The target is a HicB family antitoxin from a type II toxin-antitoxin system of Rhodospirillales. Its binding site spans a set of strands, their connecting loops and a neighbouring helix, and mixes hydrophobic side chains with many acidic ones.

Target sequence: MMEYKGYKAQIDFDNDAGVFVGEVINTHDGITFTGRSVDELRESFRRAVDDYLDLSCDMGGDGEQPFSGRLSIRINPILHRAIADCAAREGKSLSAWIADCLGRAAGVAKVKAS

The starting design is a helical minibinder of 66 residues: MRRLLKKLAFYSDQLYGMREAMALIERVTEEPEESRAYRILKRFAAMLERKIAETRREMREVERRN

A model of the two together, with the target as the first chain:
């Protein structure tokens, strides 16, 4: 798996056509790139990521972060206190409580089950 | 306008590369849809075409405001 600046890409190769196709797997915007050699593929990957980041910066954002598991959100301070209280009642860190709730809402199997 | 032009160029460059790779596969394959690489390229080309259309629409709105 190819990686650059935290972005991860899965590579497919069509042997008959002699072409690589790269798909970044940890963004929701979909970043793809191609190449006819490993060196060309790596350059295309770096260029696509750099262009994506430059575009995101010009739009006033910090760029989309990969699906690293890191998340930064801004919520109402009253809500922040409420969920902190909920986490304390369950004997969990705020981060653990939020992760559990989001996993349930997204339908993802929980680590507690494992 | 400058941001929109960069956006359009970004999507257009990606689409061009994908179409070139699709053409390479089509040239050597009677059944291109059986190639996983081809199916990936086709899916992303469709997405990029939508993003380009959205960007061009936004550019027209900016021109109307000027």
């Amino acid at each position: 798996m190819m990686e650059y600046k935290g972005y991860k890409a899965q590579i497919d190769f069509d042997n008959d056509a002699g072409v690589f196709v790269g798909e970044v797997i940890n963004t929701h915007d979909g970043i793809t790139f191609t190449g006819r050699s490993v060196d060309e593929l790596r350059e295309s990957f770096r260029r696509a990521v750099d262009d994506y980041l430059d575009l995101s910066c010009d739009m006033g954002g910090d760029g989309e972060q990969p699906f690293s598991g890191r998340l930064s959100i801004r919520i109402n301070p009253i809500l922040h206190r409420a969920i902190a209280d909920c986490a304390a009642r369950e004997g969990k860190s705020l981060s653990a409580w939020i992760a559990d709730c989001l996993g349930r809402a997204a339908g993802v199997a929980k680590v507690k089950a494992s | 306008m400058r941001r929109l032009l960069k956006k359009l160029a970004f999507y257009s460059d990606q689409l061009y590369g994908m179409r070139e790779a699709m053409a390479l596969i089509e040239r050597v394959t009677e059944e291109p849809e059986e190639s996983r690489a081809y199916r990936i390229l086709k899916r992303f080309a469709a997405m990029l075409e939508r993003k380009i259309a959205e960007t061009r629409r936004e550019m027209r709105e900016v021109e109307r405001r000027n």

All structures and binding effects described here come from prediction, not measurement. Each design adds a mutation to the reference, meaning the best binder so far, and is compared with it.

## Design 1: Ala37→Leu

Ala37, in the binder's second helix, only grazes target Asp14 and Val21. The prediction for Ala37→Leu: a worse binder. The variant cannot be placed on the target with confidence, so its contacts are unknown. There may be too little room for leucine.

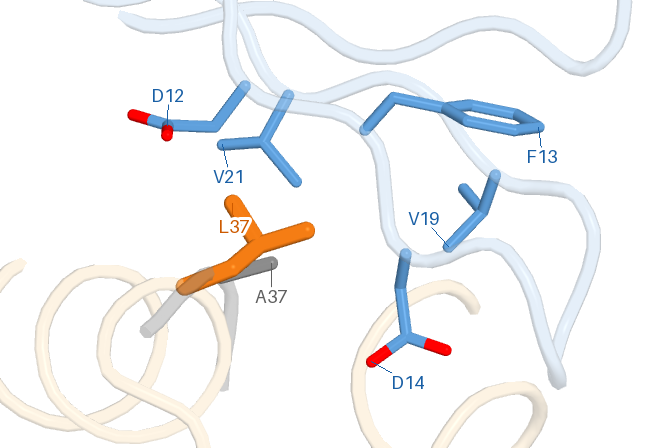
Ala37→Leu laid onto the reference pose, with the old side chain gray, the new one orange, and target residues including Asp12, Asp14 and Val21 blue. Throughout, dashed lines are the polar contacts of just the one model drawn; the text goes by what most predictions agree on, which may be fewer bonds.

## Design 2: Phe10→Arg

Phe10, in the binder's first helix, rests against Asp51, Tyr52 and Leu55 of the target helix. With Phe10→Arg, predicted binding worsens. No reliable pose emerges. Despite the nearby acids, this patch probably suits an aromatic ring better than a charge.

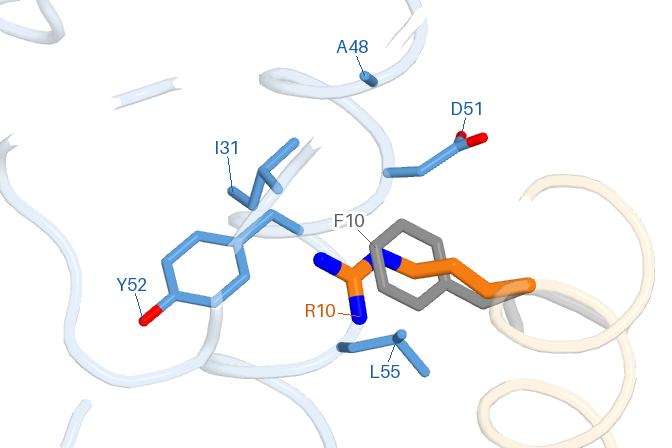
Phe10→Arg near target Asp51, Tyr52 and Leu55.

## Design 3: Ile25→Asn

Binder Ile25 lies against target Asp14, Ala17 and Val19. Ile25→Asn is expected to give a looser binder than the reference. Its placement is uncertain, but a polar amide is plausibly a poor partner for the alanine and valine.

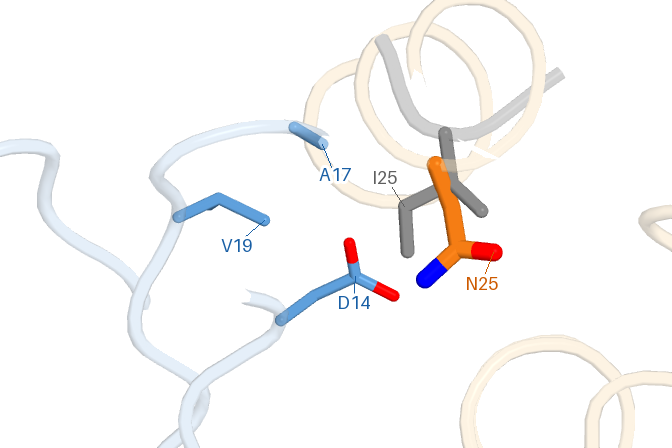
Ile25→Asn laid onto the reference pose, beside target Asp14, Ala17 and Val19.

## Design 4: Ile40→Arg

Ile40, in the binder's second helix, touches target Asp12. The Ile40→Arg change increases predicted affinity, and this design becomes the reference. Arginine keeps that contact and forms salt bridges with target Asp12 and Glu23. Binder Arg43 gives up its own bridge to Glu23, while binder Phe44 gains contact with target Val21. Matching the acids with a positive charge likely explains the gain.

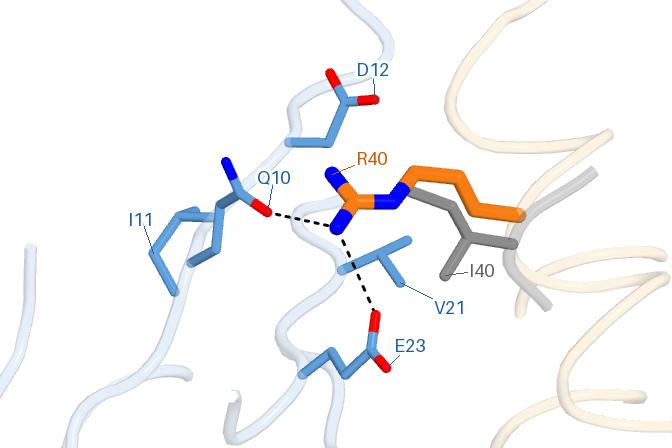
Ile40→Arg with target Asp12, Val21 and Glu23.

## Design 5: Phe44→Asn

Binder Phe44 covers target Val21, Glu23 and Thr32. Phe44→Asn: about the same predicted binding, so the reference stays. Asparagine hydrogen-bonds to Glu23 and Thr32, and binder Lys51 pairs with target Asp29. Other contacts disappear, including a hydrogen bond from binder Gln14 to target Thr32, so gains and losses may cancel.

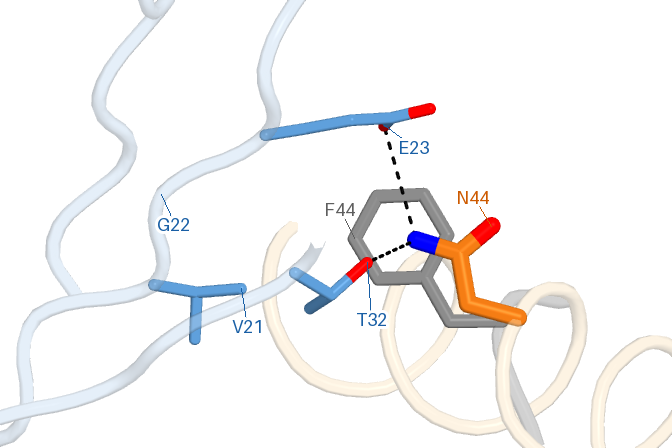
Phe44→Asn with target Val21, Glu23 and Thr32.

## Design 6: Phe44→Leu

The same phenylalanine, over target Val21, Glu23 and Thr32, now becomes leucine. Modelled binding improves greatly, and Phe44→Leu is carried forward. Leucine retains contact with Glu23 and Thr32. Binder Gln14 gains packing on target Thr32 and a hydrogen bond to the backbone of target Gly30, and binder Met18 reaches target Val21. A compact hydrophobic side chain may let these neighbours settle onto the strands.

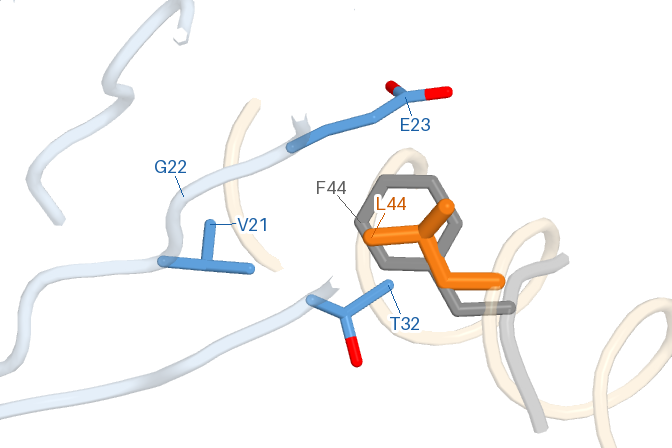
Phe44→Leu beside target Val21, Glu23 and Thr32.

## Design 7: Leu41→Phe

Binder Leu41 sits on target Val21. Leu41→Phe is predicted to bind far more loosely than the reference. The ring touches target Val19, Val21 and Thr34, but binder Gln14 loses its bond to target Gly30, and binder Met18 exchanges Val21 for Thr34. The added bulk probably disturbs the surrounding fit.

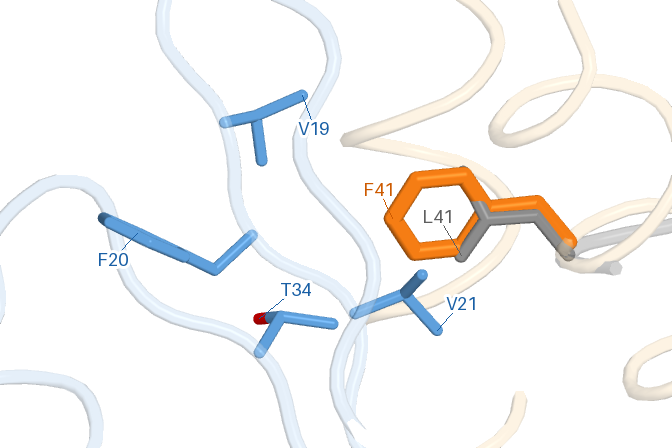
Leu41→Phe with target Val19, Val21 and Thr34.

## Design 8: Glu30→Lys

Glu30, in the binder's loop, has no lasting contact with the target. Glu30→Lys leaves computed affinity essentially unaltered and is not kept. Lysine finds no partner either, which may be why the charge reversal is tolerated.

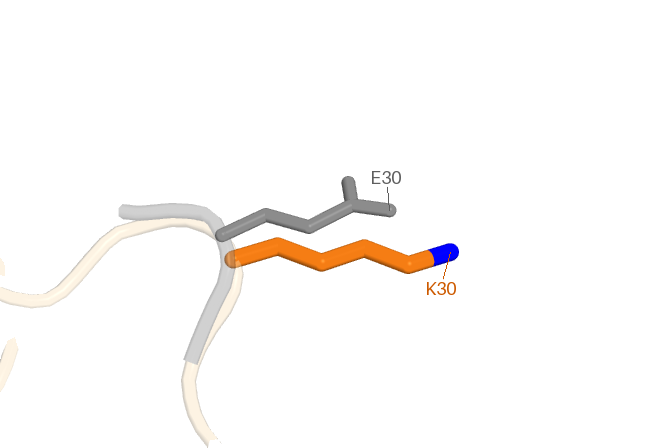
Glu30→Lys, with no target residue close enough to draw.

## Design 9: Arg3→Phe

Binder Arg3 touches target Asp58 and Met59 and hydrogen-bonds to the Asp58 backbone. Arg3→Phe: no appreciable change in predicted binding, and the reference stands. Phenylalanine keeps only the packing on Asp58, while binder Arg40 gains a hydrogen bond to target Gln10. The lost contacts appear dispensable.

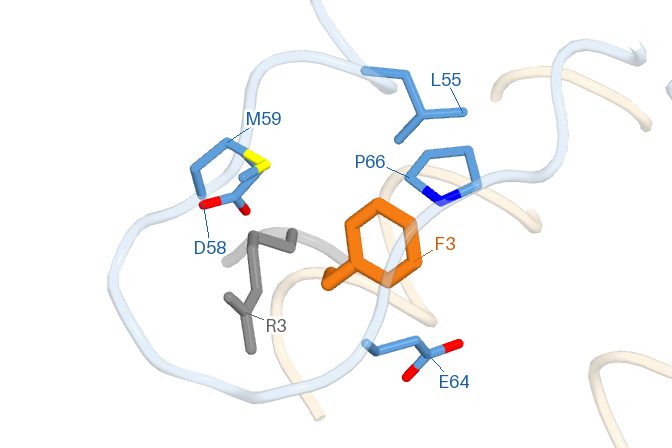
Arg3→Phe near target Leu55, Asp58 and Met59.

## Design 10: Met18→Ile

Binder Met18 lies across target Val21, Thr32 and Phe33. With Met18→Ile, modelled binding holds, and methionine stays. Isoleucine only brushes target Val21, Thr32 and Thr34. The contacts do not explain why this lighter packing costs so little.

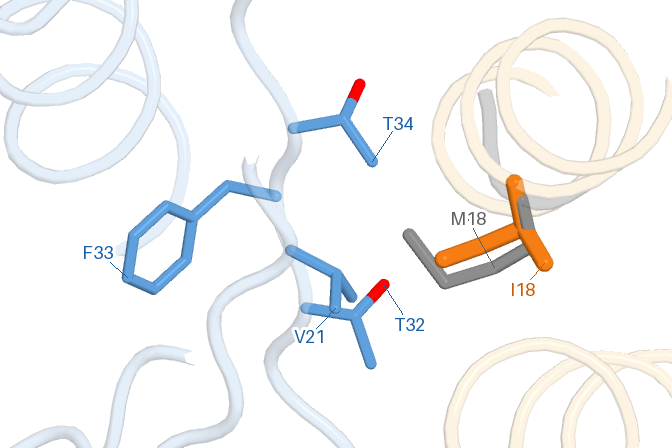
Met18→Ile with target Val21, Thr32, Phe33 and Thr34.

## Design 11: Leu44→Met

Binder Leu44 rests on target Glu23 and Thr32. Leu44→Met is computed to give a much looser binder than the reference. Methionine touches the same residues, but the contacts that binder Gln14 and Met18 gain in design 6 vanish. Leucine's shorter, branched shape seems to matter beyond hydrophobicity alone.

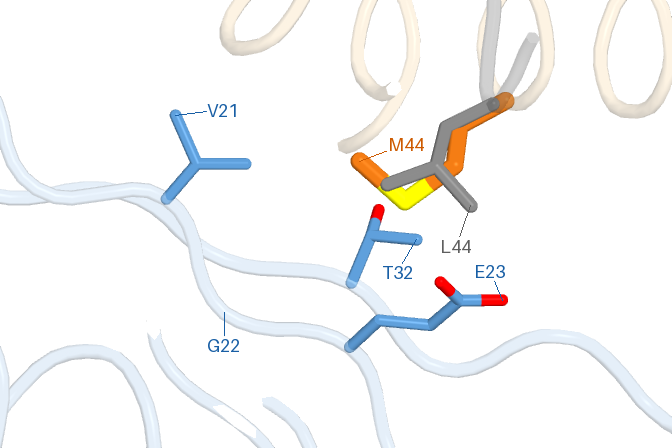
Leu44→Met beside target Val21, Glu23 and Thr32.

## Design 12: Arg40→Leu

Binder Arg40 forms salt bridges with target Asp12 and Glu23 and leans on Asp12 and Val21. The Arg40→Leu change decreases predicted affinity. Only the Val21 contact survives. Like isoleucine, leucine cannot pair with the acids, which is the likely cost.

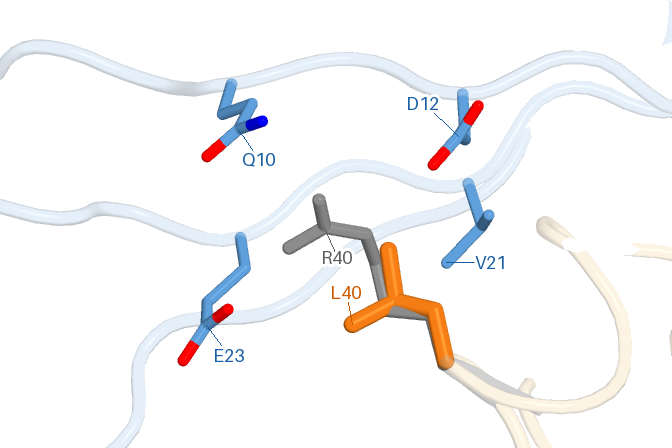
Arg40→Leu with target Asp12, Val21 and Glu23.

## Design 13: Leu41→Ala

Binder Leu41, in contact with target Val21, is shortened to alanine. The prediction: a better binder, which becomes the reference. Alanine still touches Val21, and binder Ala37 now does too, although binder Arg40 loses its packing on target Asp12. Taken with design 7, this suggests that a small side chain lets the helix sit more snugly on the strands.

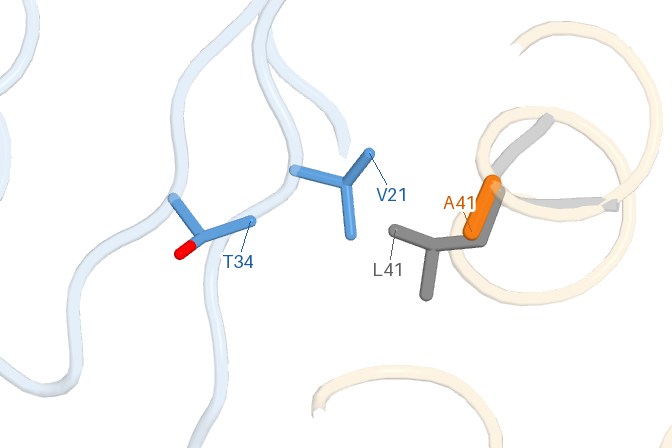
Leu41→Ala with target Val21 and Thr34.

## Design 14: Asp13→Asn

Binder Asp13, in the first helix, makes no persistent target contact. With Asp13→Asn, predicted binding holds, and the reference is unchanged. Asparagine also stays unengaged, so this charge seems to matter little.

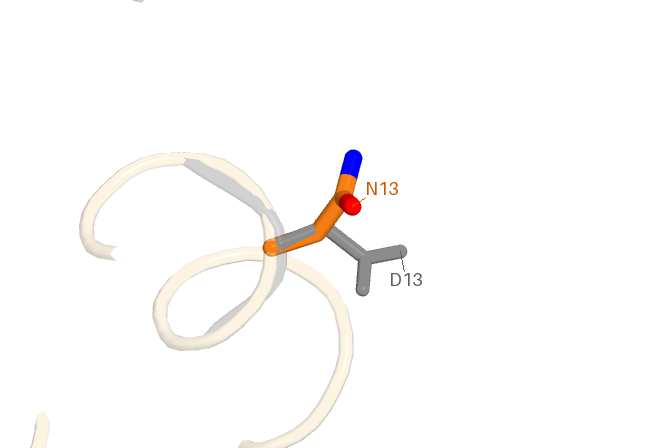
Asp13→Asn, with no target residue in drawing range.

## Design 15: Ala9→Tyr

Binder Ala9 likewise lacks a stable partner on the target. Ala9→Tyr is expected to bind about as tightly as the reference and is not retained. Even tyrosine makes no consistent contact, presumably because the position lies outside the interface.

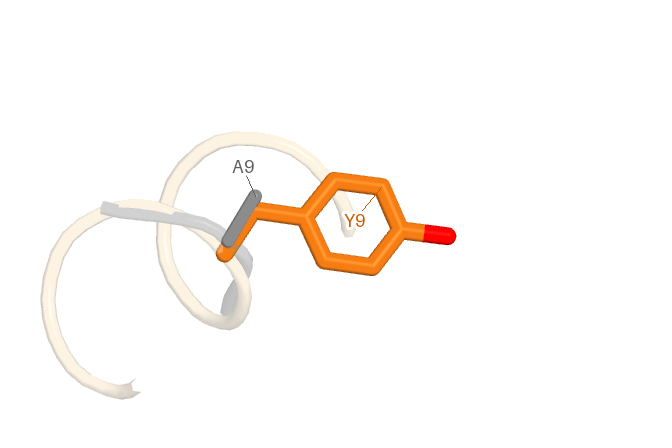
Ala9→Tyr, with no target residue near enough to show.

## Design 16: Arg40→Glu

Binder Arg40 still pairs with target Asp12 and Glu23 and touches Val21. The Arg40→Glu change sharply decreases computed affinity. There is no trustworthy pose to inspect, but repulsion between glutamate and the target's acids would fit the preference for arginine over uncharged residues here.

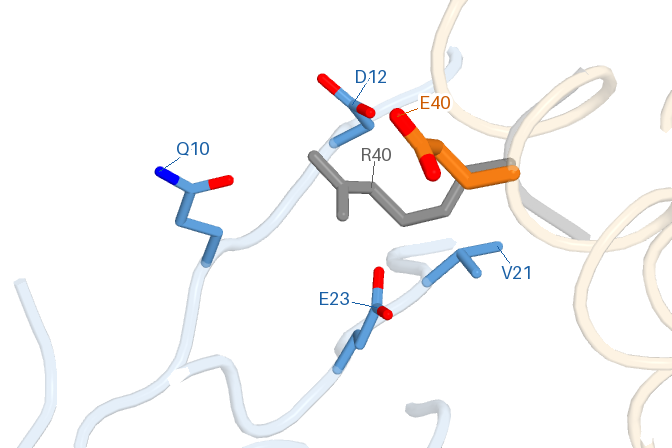
Arg40→Glu laid onto the reference pose, near target Asp12, Val21 and Glu23.

## Design 17: Arg3→Ala

In the current reference, binder Arg3 touches only target Met59. Arg3→Ala: essentially no change in modelled binding, so arginine stays. Alanine keeps the Met59 contact. As in design 9, the position seems to need no charge.

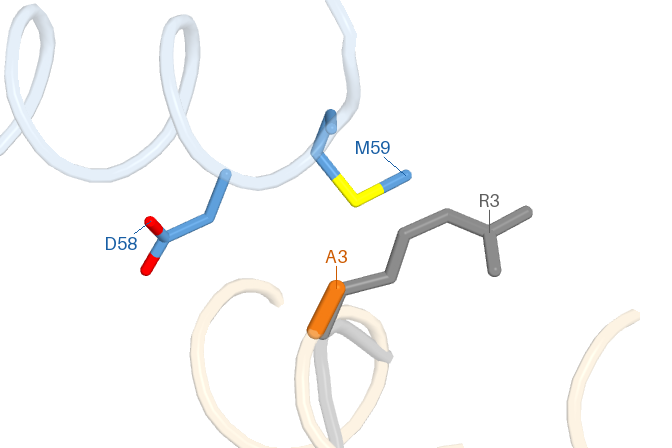
Arg3→Ala with target Asp58 and Met59.

## Design 18: Ala21→Gln

Binder Ala21, in the first helix, just reaches target Val19, Val21 and Thr34. With Ala21→Gln, predicted binding worsens. Glutamine presses on these residues and hydrogen-bonds to the backbone of target Phe20. However, binder Leu24 leaves target Arg36, and binder Ala37 leaves target Val21. The longer side chain may wedge the surfaces apart.

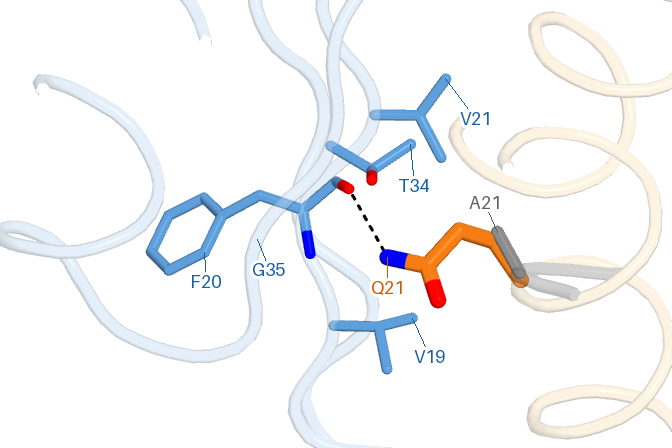
Ala21→Gln with target Val19, Phe20, Val21 and Thr34.

## Design 19: Leu48→Phe

Binder Leu48, in the second helix, makes glancing contact with target Thr32. Leu48→Phe is predicted to give a looser binder than the reference. The ring lies on target Gly30 and Thr32, while binder Gln14 loses its packing on Thr32, possibly because it is crowded out.

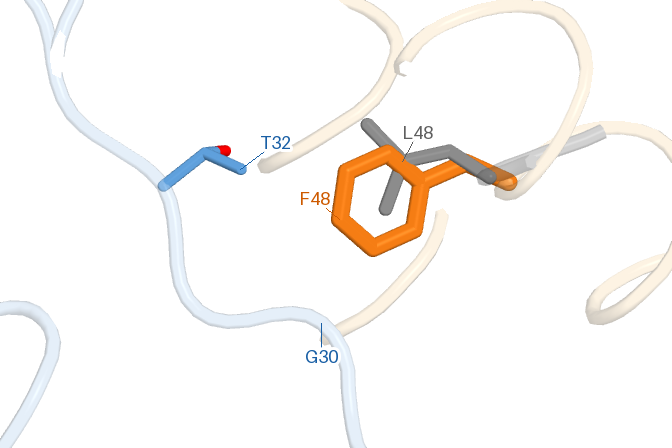
Leu48→Phe with target Gly30 and Thr32.

## What the target wants

The best design overall is design 13, carrying Ile40→Arg/Leu41→Ala/Phe44→Leu. It is predicted to bind far better than the start, with a confidently modelled interface.

Final sequence: MRRLLKKLAFYSDQLYGMREAMALIERVTEEPEESRAYRRAKRLAAMLERKIAETRREMREVERRN

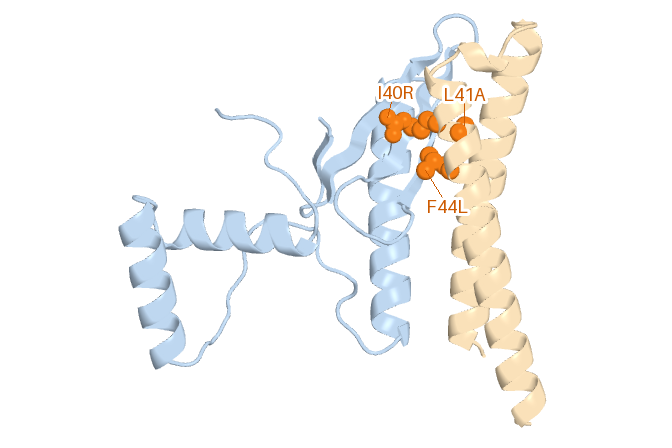
The final complex, with the target pale blue, the binder pale orange and the side chains of Ile40→Arg/Leu41→Ala/Phe44→Leu as orange spheres.

The predictions favor a second helix that fits closely against the target's strands. Binder position 40 prefers arginine, whose charge reaches target Asp12 and Glu23. Position 41 prefers a small alanine over target Val21, and position 44 prefers leucine to phenylalanine, asparagine or methionine against target Glu23 and Thr32.

On the binder's first helix, they favor keeping aromatic Phe10 against the target helix and hydrophobic Ile25 beside target Ala17 and Val19. Contacts from binder Gln14 to target Gly30 and Thr32 often accompany better predicted binding, though no mutation tests Gln14 directly. Binder positions 3, 9, 13, 18 and 30 tolerate the substitutions tried.

The changes to avoid are an acidic or hydrophobic residue at binder position 40, polar replacements at 10 and 25, and extra bulk at 21, 37, 41 and 48. On this surface, a larger side chain can gain contacts of its own while its neighbours lose theirs, leaving predicted binding weaker.